Nanobody mutations against SlyA

The target is the transcriptional regulator SlyA from Alphaproteobacteria: MSAQPMEHLFGFLLNDISRLMRARFDSQARKWGLNRSQWRVLVFLARSEGINQSGLAETIEVDRMTIGRMLDRLQASGWIERRPDVSDRRVHRLYLTKKARPLLDKMIVVANEVQEEALARLSVDDRDRLRGLLTVILDNMSALQAANDAAGARQAVRRSGDVD

The starting binder is a nanobody, numbered sequentially along its chain: EVQLVESGGGVVQPGGSLRLSCAASGFTFSLYYMSWVRQAPGKGPEWVSSINGLGNYTLYADSVKGRFTISRDNSKNTLYLQMNSLRPEDTALYYCARDFYFWYVYWTDYSSQGTLVTVSS

Computed backbone of the complex, before any changes:
Amino acid sequence: MSAQPMEHLFGFLLNDISRLMRARFDSQARKWGLNRSQWRVLVFLARSEGINQSGLAETIEVDRMTIGRMLDRLQASGWIERRPDVSDRRVHRLYLTKKARPLLDKMIVVANEVQEEALARLSVDDRDRLRGLLTVILDNMSALQAANDAAGARQAVRRSGDVD
Amino acid sequence: EVQLVESGGGVVQPGGSLRLSCAASGFTFSLYYMSWVRQAPGKGPEWVSSINGLGNYTLYADSVKGRFTISRDNSKNTLYLQMNSLRPEDTALYYCARDFYFWYVYWTDYSSQGTLVTVSS
């Protein structure tokens, strides 16, 4: 067991809270016959119906063979369907089935319940204060990322332009 | 099947107030986060405010915090935006949206029409 002070550092807290919330949702998802990979595919597909397999694989950051096996299992369970693209019949577009909509509604309810459970011991004032503090941190990290992207883009443009 | 119909827009002087409504149908309203989004002429969409399904968690863009209040009545399937202390920069087409919110993954449905709010003297 690690020393308690080190396990309460900011980064460990963020990581462990996220992991435990996800584990709690996974426990409920197993009741619907879904593992973590499968419910992630359903959620991202619900956002982007009509996406092709390569686009979905990129979105959820898995390789093409892994996504293919996931989709095969989800199709066999009746959660998704593949339709040929009208302009290129070699391309298949991915859609949720009618059966999948009630499942997604259940998933949204459970995800919201997990979030409420995580915050249950906090007063209204504490929740508001926490949200404010997290927003300050998020704004700071977002600004740092934007500055880094701009510097990288300017450096890339200069190297390309110098060669020209 | 999903329908979102906005109303309540109009012309108002700076410092005035308006209350926007959004009637929802075709889905289980109380399960979903709902949002207000606005689009000023010549600009992209700007998120204004969101509210969870129960109505007990709200978020606001910094530009409207303290002036706008989002609320919902789940018995009437209606979303509201109370806009106080209006400024010329609040002039925009306002539309409501249903959010498919799943922790760090979300997206919104938009009404194609919206309701126009014009703040001018």
């Amino acid at each position: 067991m690690s020393a308690q002070p080190m396990e309460h550092l900011f980064g460990f807290l963020l990581n462990d809270i996220s992991r435990l919330m996800r584990a709690r949702f996974d426990s409920q998802a197993r009741k619907w016959g879904l593992n973590r990979s499968q419910w992630r595919v359903l959620v991202f597909l619900a956002r982007s119906e009509g996406i092709n397999q390569s686009g979905l694989a990129e979105t959820i950051e898995v390789d093409r063979m892994t996504i293919g096996r996931m989709l095969d299992r989800l199709q066999a369970s009746g959660w998704i369907e593949r339709r040929p693209d009208v302009s290129d019949r070699r391309v298949h577009r991915l859609y949720l089935t009618k059966k999948a909509r009630p499942l997604l509604d259940k998933m949204i309810v459970v995800a919201n319940e997990v979030q409420e459970e995580a915050l249950a011991r906090l007063s209204v004032d504490d929740r508001d204060r926490l949200r404010g503090l997290l927003t300050v941190i998020l704004d700071n990290m977002s600004a740092l990322q934007a500055a880094n992207d701009a510097a990288g883009a300017r450096q890339a443009v200069r190297r390309s332009g110098d060669v020209d | 099947e999903v329908q979102l119909v906005e109303s309540g827009g109009g012309v108002v002087q700076p410092g005035g107030s308006l209350r926007l409504s959004c009637a929802a149908s075709g889905f289980t309203f109380s399960l979903y986060y709902m949002s207000w989004v606005r689009q000023a002429p010549g600009k992209g969409p700007e998120w204004v405010s969101s509210i969870n399904g129960l109505g007990n968690y709200t978020l606001y863009a910094d530009s409207v915090k303290g002036r706008f209040t989002i609320s919902r009545d789940n018995s009437k399937n209606t979303l509201y935006l109370q806009m106080n202390s209006l400024r010329p920069e609040d002039t925009a087409l306002y539309y409501c949206a249903r959010d498919f919110y799943f922790w760090y993954v979300y997206w919104t449905d938009y009404s194609s029409q919206g309701t126009l709010v014009t703040v001018s003297s």

All structures and outcomes here are computed predictions, and none has been confirmed by experiment.

Trial 1. Problem: With the starting binder as the reference, does the mutation W107L reduce its affinity for the target? Solution: Yes, predicted affinity decreases. Leucine keeps binder position 107 hydrophobic but gives up tryptophan's broad, flat ring. Neither version is placed reliably on the target, so no particular contact can be blamed.

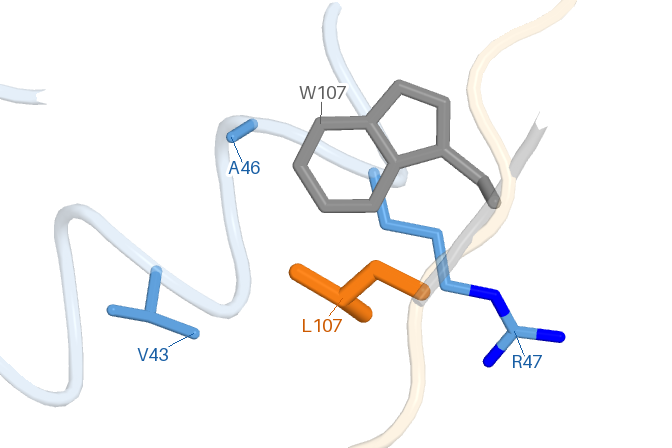
Binder mutation W107L, with the old side chain in gray, the new one in orange and target residues V43, A46 and R47 in blue. These views use one predicted model apiece and draw its polar contacts as dashes; the discussion ignores those that don't recur across predictions.

Trial 2. Problem: Does W107Q strengthen binding to the target? Solution: No, binding is predicted to get weaker. Glutamine can donate a hydrogen bond, as tryptophan can, but it is smaller and far more polar. The binding geometry is still uncertain, though the result suggests that a donor alone cannot replace the ring.

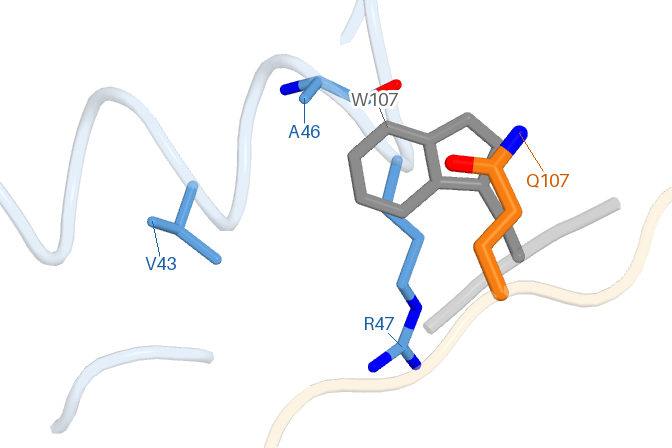
Binder mutation W107Q, with target residues V43, A46 and R47.

Trial 3. Problem: Imagine a binder that differs from the reference only by Y101L. How would its affinity compare? Solution: Its predicted affinity is lower. This mutation, in the nanobody's third binding loop, removes both an aromatic ring and a hydroxyl group. Without a trustworthy model of either complex, we cannot tell which loss matters.

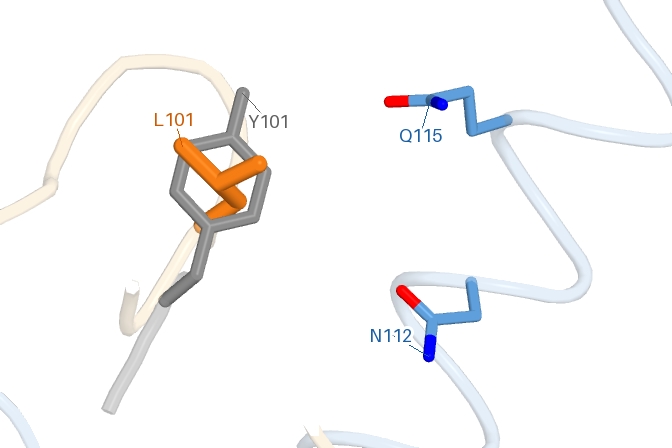
Binder mutation Y101L, with target residues N112 and Q115.

Trial 4. Problem: Is binding impaired by F100Y? Solution: No, predicted binding is about the same. Tyrosine keeps the ring and adds a hydroxyl, which appears to be tolerated without helping. The contacts remain unresolved, and the reference keeps F100.

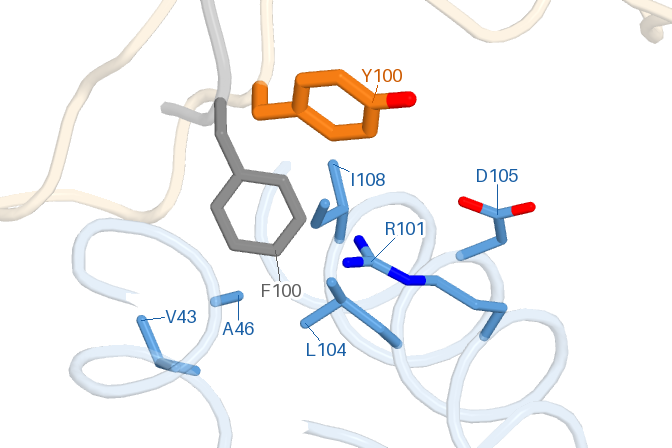
Binder mutation F100Y, with target residues V43, A46, R101, L104, D105 and I108.

Trial 5. Problem: So if I introduce W107M, does binding go down? Solution: Yes, it drops in the prediction. Flexible, hydrophobic methionine joins leucine and glutamine in falling short of tryptophan. There are no dependable contacts to inspect, but the pattern suggests that the ring's size or shape matters.

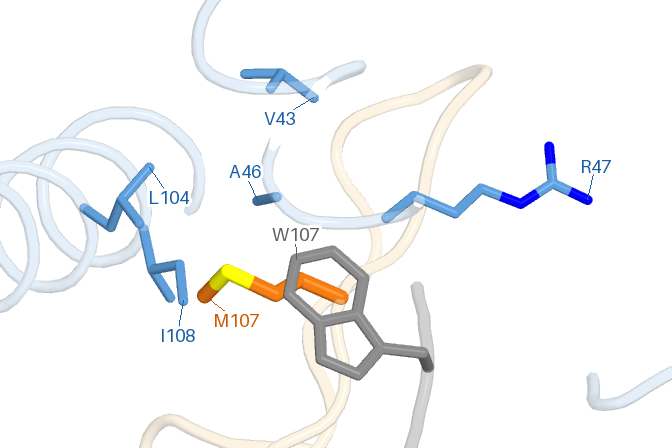
Binder mutation W107M, with target residues V43, A46, R47, L104 and I108.

Trial 6. Problem: If we introduce F102W, should we expect the binder to improve? Solution: No, expect a decline. Binder position 102 stays aromatic but gains bulk and a polar NH group. The larger ring may be harder to accommodate, although the binder's placement is too uncertain to show a clash.

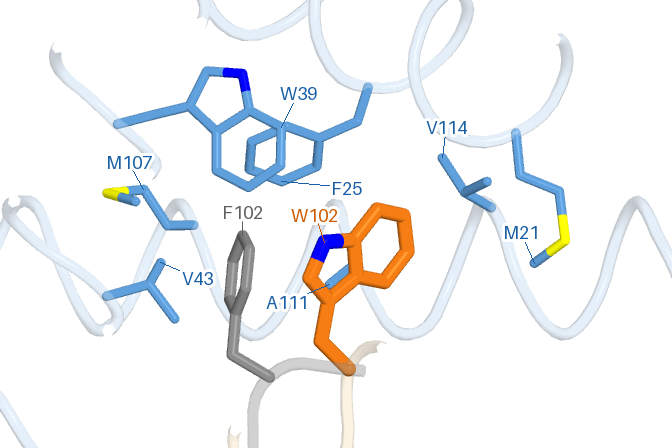
Binder mutation F102W, with target residues M21, F25, W39, V43, M107, A111 and V114.

Trial 7. Problem: Does Y104L reduce the binder's affinity for the target? Solution: Yes, computed affinity decreases. As at binder positions 101 and 107, leucine is a poor stand-in for an aromatic residue of the third loop. No reliable structure explains why, and the starting binder remains the reference.

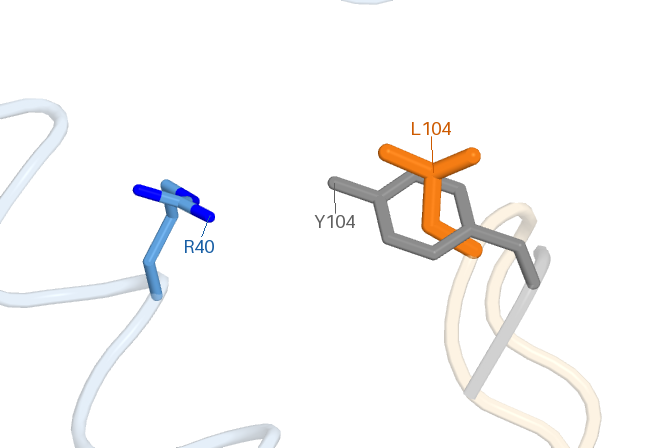
Binder mutation Y104L, with target residue R40.

Trial 8. Problem: Does Y32F strengthen binding to the target? Solution: Yes, it strengthens predicted binding. The binder now takes a well-defined position, with F32 in its first binding loop resting against target residues D105, I108 and V109. Only a hydroxyl has been removed, so a plausible reading is that this largely hydrophobic patch of helix prefers a plain ring to a polar group that is costly to bury. Y32F is carried into the reference.

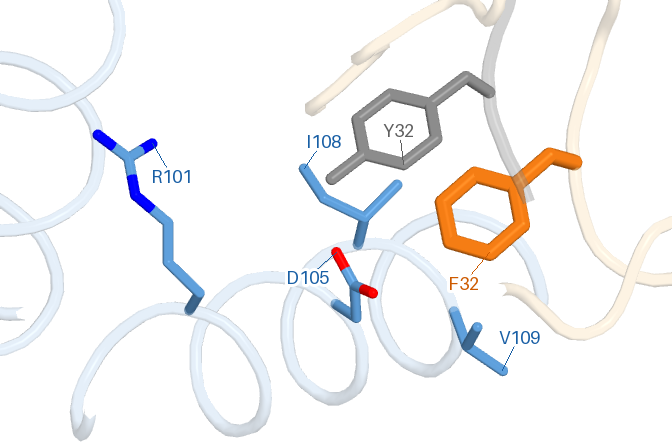
Binder mutation Y32F, with target residues R101, D105, I108 and V109.

Trial 9. Problem: Imagine a binder that differs from the new reference only by W107R. How would its affinity compare? Solution: Its predicted affinity is far lower. In the reference, W107 lies against target residues A46, R47 and L104, whereas the arginine variant has no dependable placement. Arginine probably covers this surface poorly and brings a positive charge close to the target's R47. Lost ring packing would also fit the declines with leucine, glutamine and methionine.

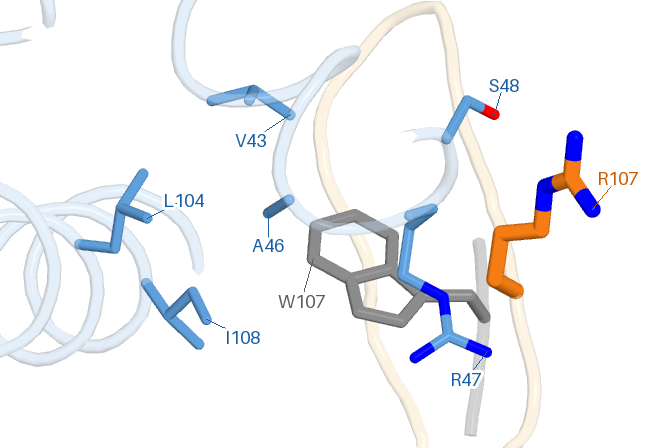
Binder mutation W107R, with target residues V43, A46, R47, S48, L104 and I108.

Trial 10. Problem: Is binding impaired by R98H? Solution: Yes, predicted binding is severely impaired. The binder's R98, at the base of the third loop, forms a salt bridge with the target's D105, and with histidine the complex can no longer be modelled with confidence. Histidine is shorter and mostly uncharged at neutral pH, so it likely cannot maintain that pairing. The reference keeps R98.

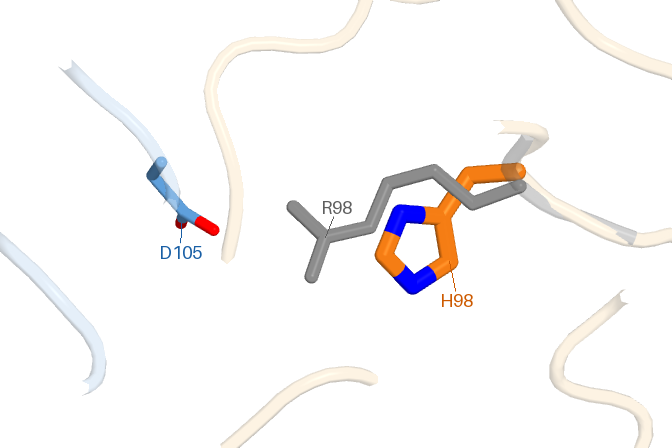
Binder mutation R98H, with the variant laid onto the reference's pose and target residue D105 drawn.

Trial 11. Problem: So if I introduce L31K, does binding go down? Solution: No, predicted binding goes up. The binder's L31 rests against target V109. Lysine keeps that contact and adds a salt bridge with target E113 and a backbone hydrogen bond to target N112. Its hydrocarbon stem seems to do leucine's job while its charged tip reaches the nearby acid. Elsewhere, binder Y57 gains packing against target R127 and D128, which may contribute. L31K joins Y32F in the reference.

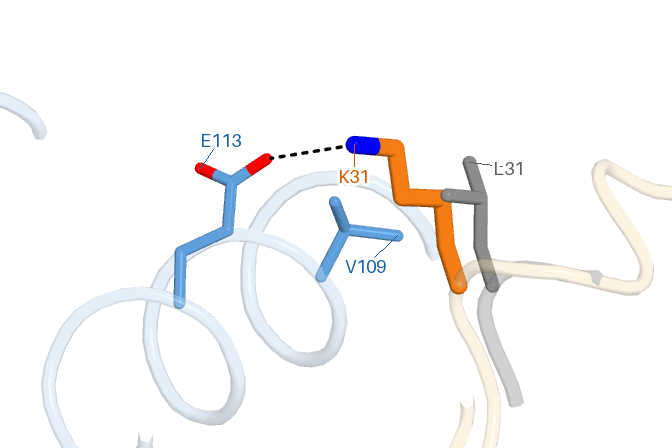
Binder mutation L31K, with target residues V109 and E113.

Trial 12. Problem: If we introduce Y101G, should we expect the binder to improve? Solution: No, expect a decline. The binder's Y101 both leans on and hydrogen bonds to target Q115, while glycine only grazes target I108, A111 and N112. Binder Y104 gains contact with target W39, but binder Y57 loses its hydrogen bond to target R131. Together with Y101L, this suggests that the position benefits from tyrosine's combination of ring and polar tip.

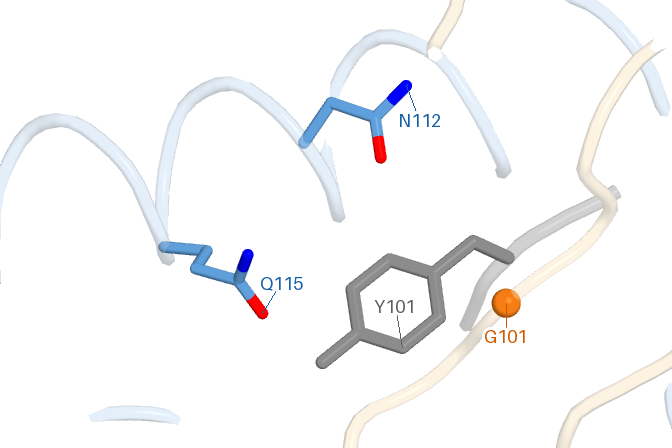
Binder mutation Y101G, with target residues N112 and Q115.

Trial 13. Problem: Does Y57N reduce the binder's affinity for the target? Solution: Yes, modelled affinity decreases. Y57, in the binder's second loop, sits against target R127 and D128 and hydrogen bonds to R131. Asparagine makes only glancing contact with target E116, L119 and R127, so it seems too short to do the same work. A new hydrogen bond from binder Y104 to target R22 does not make up the difference.

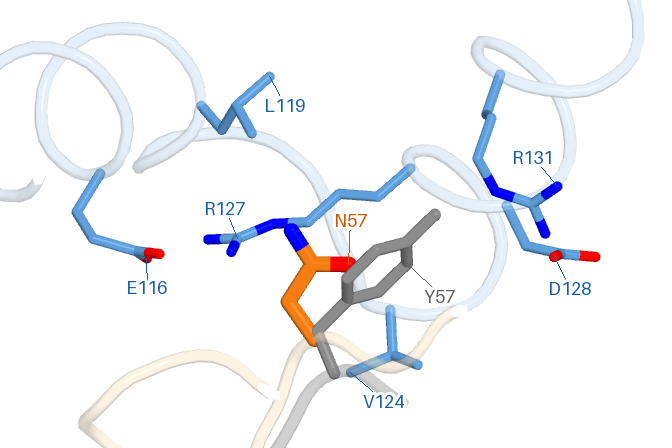
Binder mutation Y57N, with target residues E116, L119, V124, R127, D128 and R131.

Trial 14. Problem: Does Y57P strengthen binding to the target? Solution: No, binding is predicted to get much weaker. Tyrosine's contacts with target R127, D128 and R131 give way to a faint touch on V124. Proline also restricts the backbone and lacks an amide hydrogen, so it may distort the loop as well as removing the ring.

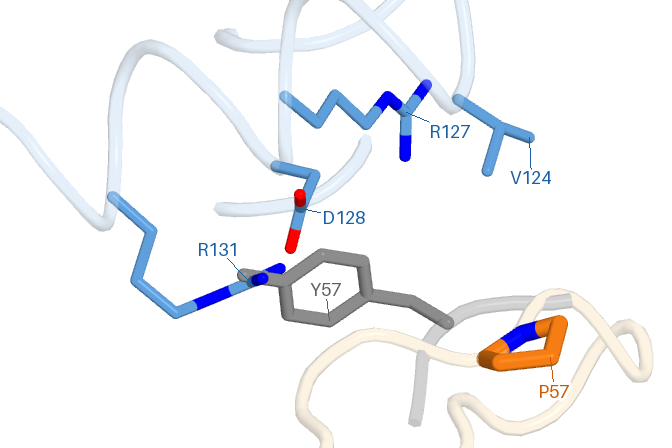
Binder mutation Y57P, with target residues V124, R127, D128 and R131.

Trial 15. Problem: Imagine a binder that differs from the reference only by L59Q. How would its affinity compare? Solution: Its computed affinity is lower. Both leucine and glutamine lie against target R131, so the direct contact does not explain the decline. However, nearby binder Y57 loses its hydrogen bond to that same arginine. Leucine may help hold the arginine where the tyrosine can reach it.

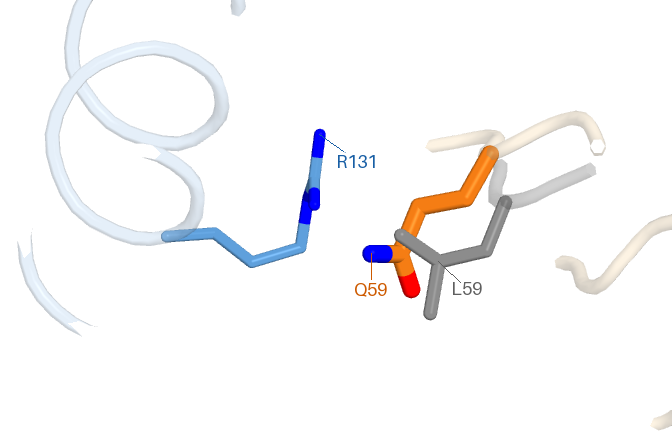
Binder mutation L59Q, with target residue R131.

Trial 16. Problem: Is binding impaired by Y57L? Solution: Yes, it is greatly impaired in the prediction. Leucine keeps contact with target R127 but loses the packing against D128 and the hydrogen bond to R131, while binder Y104 gains contact with target W39. All three replacements point to a need for tyrosine's reach, ring and hydroxyl, though the contacts do not clearly explain why leucine costs more than asparagine.

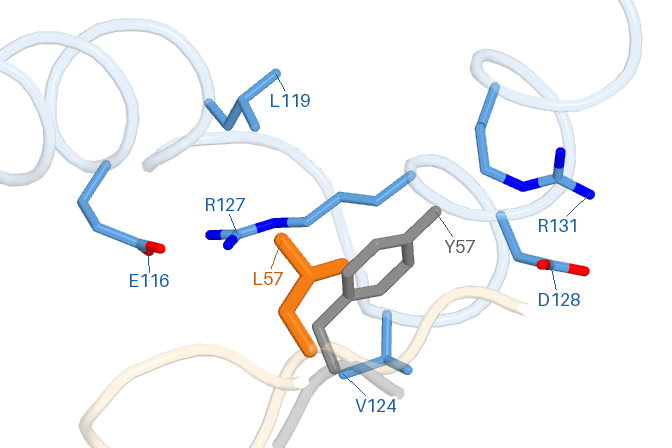
Binder mutation Y57L, with target residues E116, L119, V124, R127, D128 and R131.

Trial 17. Problem: So if I introduce F100M, does binding go down? Solution: No, predicted binding goes up. Methionine rests against target L104 and I108 just as phenylalanine does, and binder W107 loses its contact with target V43, so the contacts alone do not explain the gain. A flexible side chain may fit this hydrophobic surface better than the rigid ring of phenylalanine or tyrosine. F100M is carried into the reference.

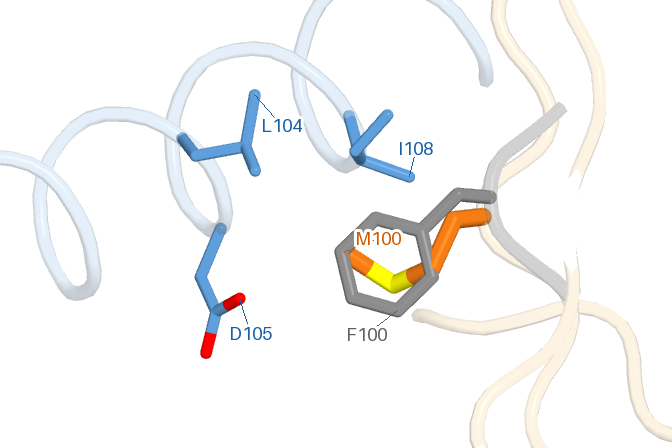
Binder mutation F100M, with target residues L104, D105 and I108.

The best design overall combines L31K, Y32F and F100M. It is predicted to bind far better than the starting binder, and its interface is modelled with confidence.

Its sequence is: EVQLVESGGGVVQPGGSLRLSCAASGFTFSKFYMSWVRQAPGKGPEWVSSINGLGNYTLYADSVKGRFTISRDNSKNTLYLQMNSLRPEDTALYYCARDMYFWYVYWTDYSSQGTLVTVSS

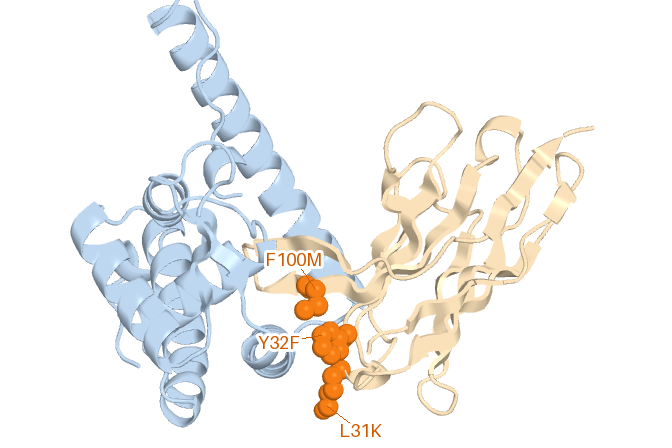
The whole final complex, with the target in pale blue, the binder in pale orange and the side chains that differ from the start as orange spheres.

Against this helical surface of SlyA, the predictions favor hydrophobic packing flanked by matched charges. Around target L104, I108 and V109, they prefer phenylalanine at binder position 32 and methionine at 100. Beside these they favor long, positive side chains, with binder K31 pairing with target E113 and binder R98 with target D105.

They also favor keeping the aromatics of the third loop from position 101 onward. Binder Y101 meets target Q115, binder Y104 meets target F44, and binder W107 covers target A46, R47 and L104. Binder F102 nestles among target F25, W39, V43, M107, I108 and A111. The binder's W103, V105 and Y106 make contacts too, but no trial tests them. Along target V124, R127, D128 and R131, the preferred binder residues are tyrosine at 57 and leucine at 59. The final model shows packing there without the Y57 hydrogen bond, so that bond may matter less than the fit of the ring.

The predictions disfavor replacing the binder's Y57, Y101, Y104 or W107 with nonaromatic residues, enlarging F102, restoring the hydroxyl at 32 or making 59 polar. The heaviest predicted penalties come from arginine at 107, histidine at 98, and proline or leucine at 57.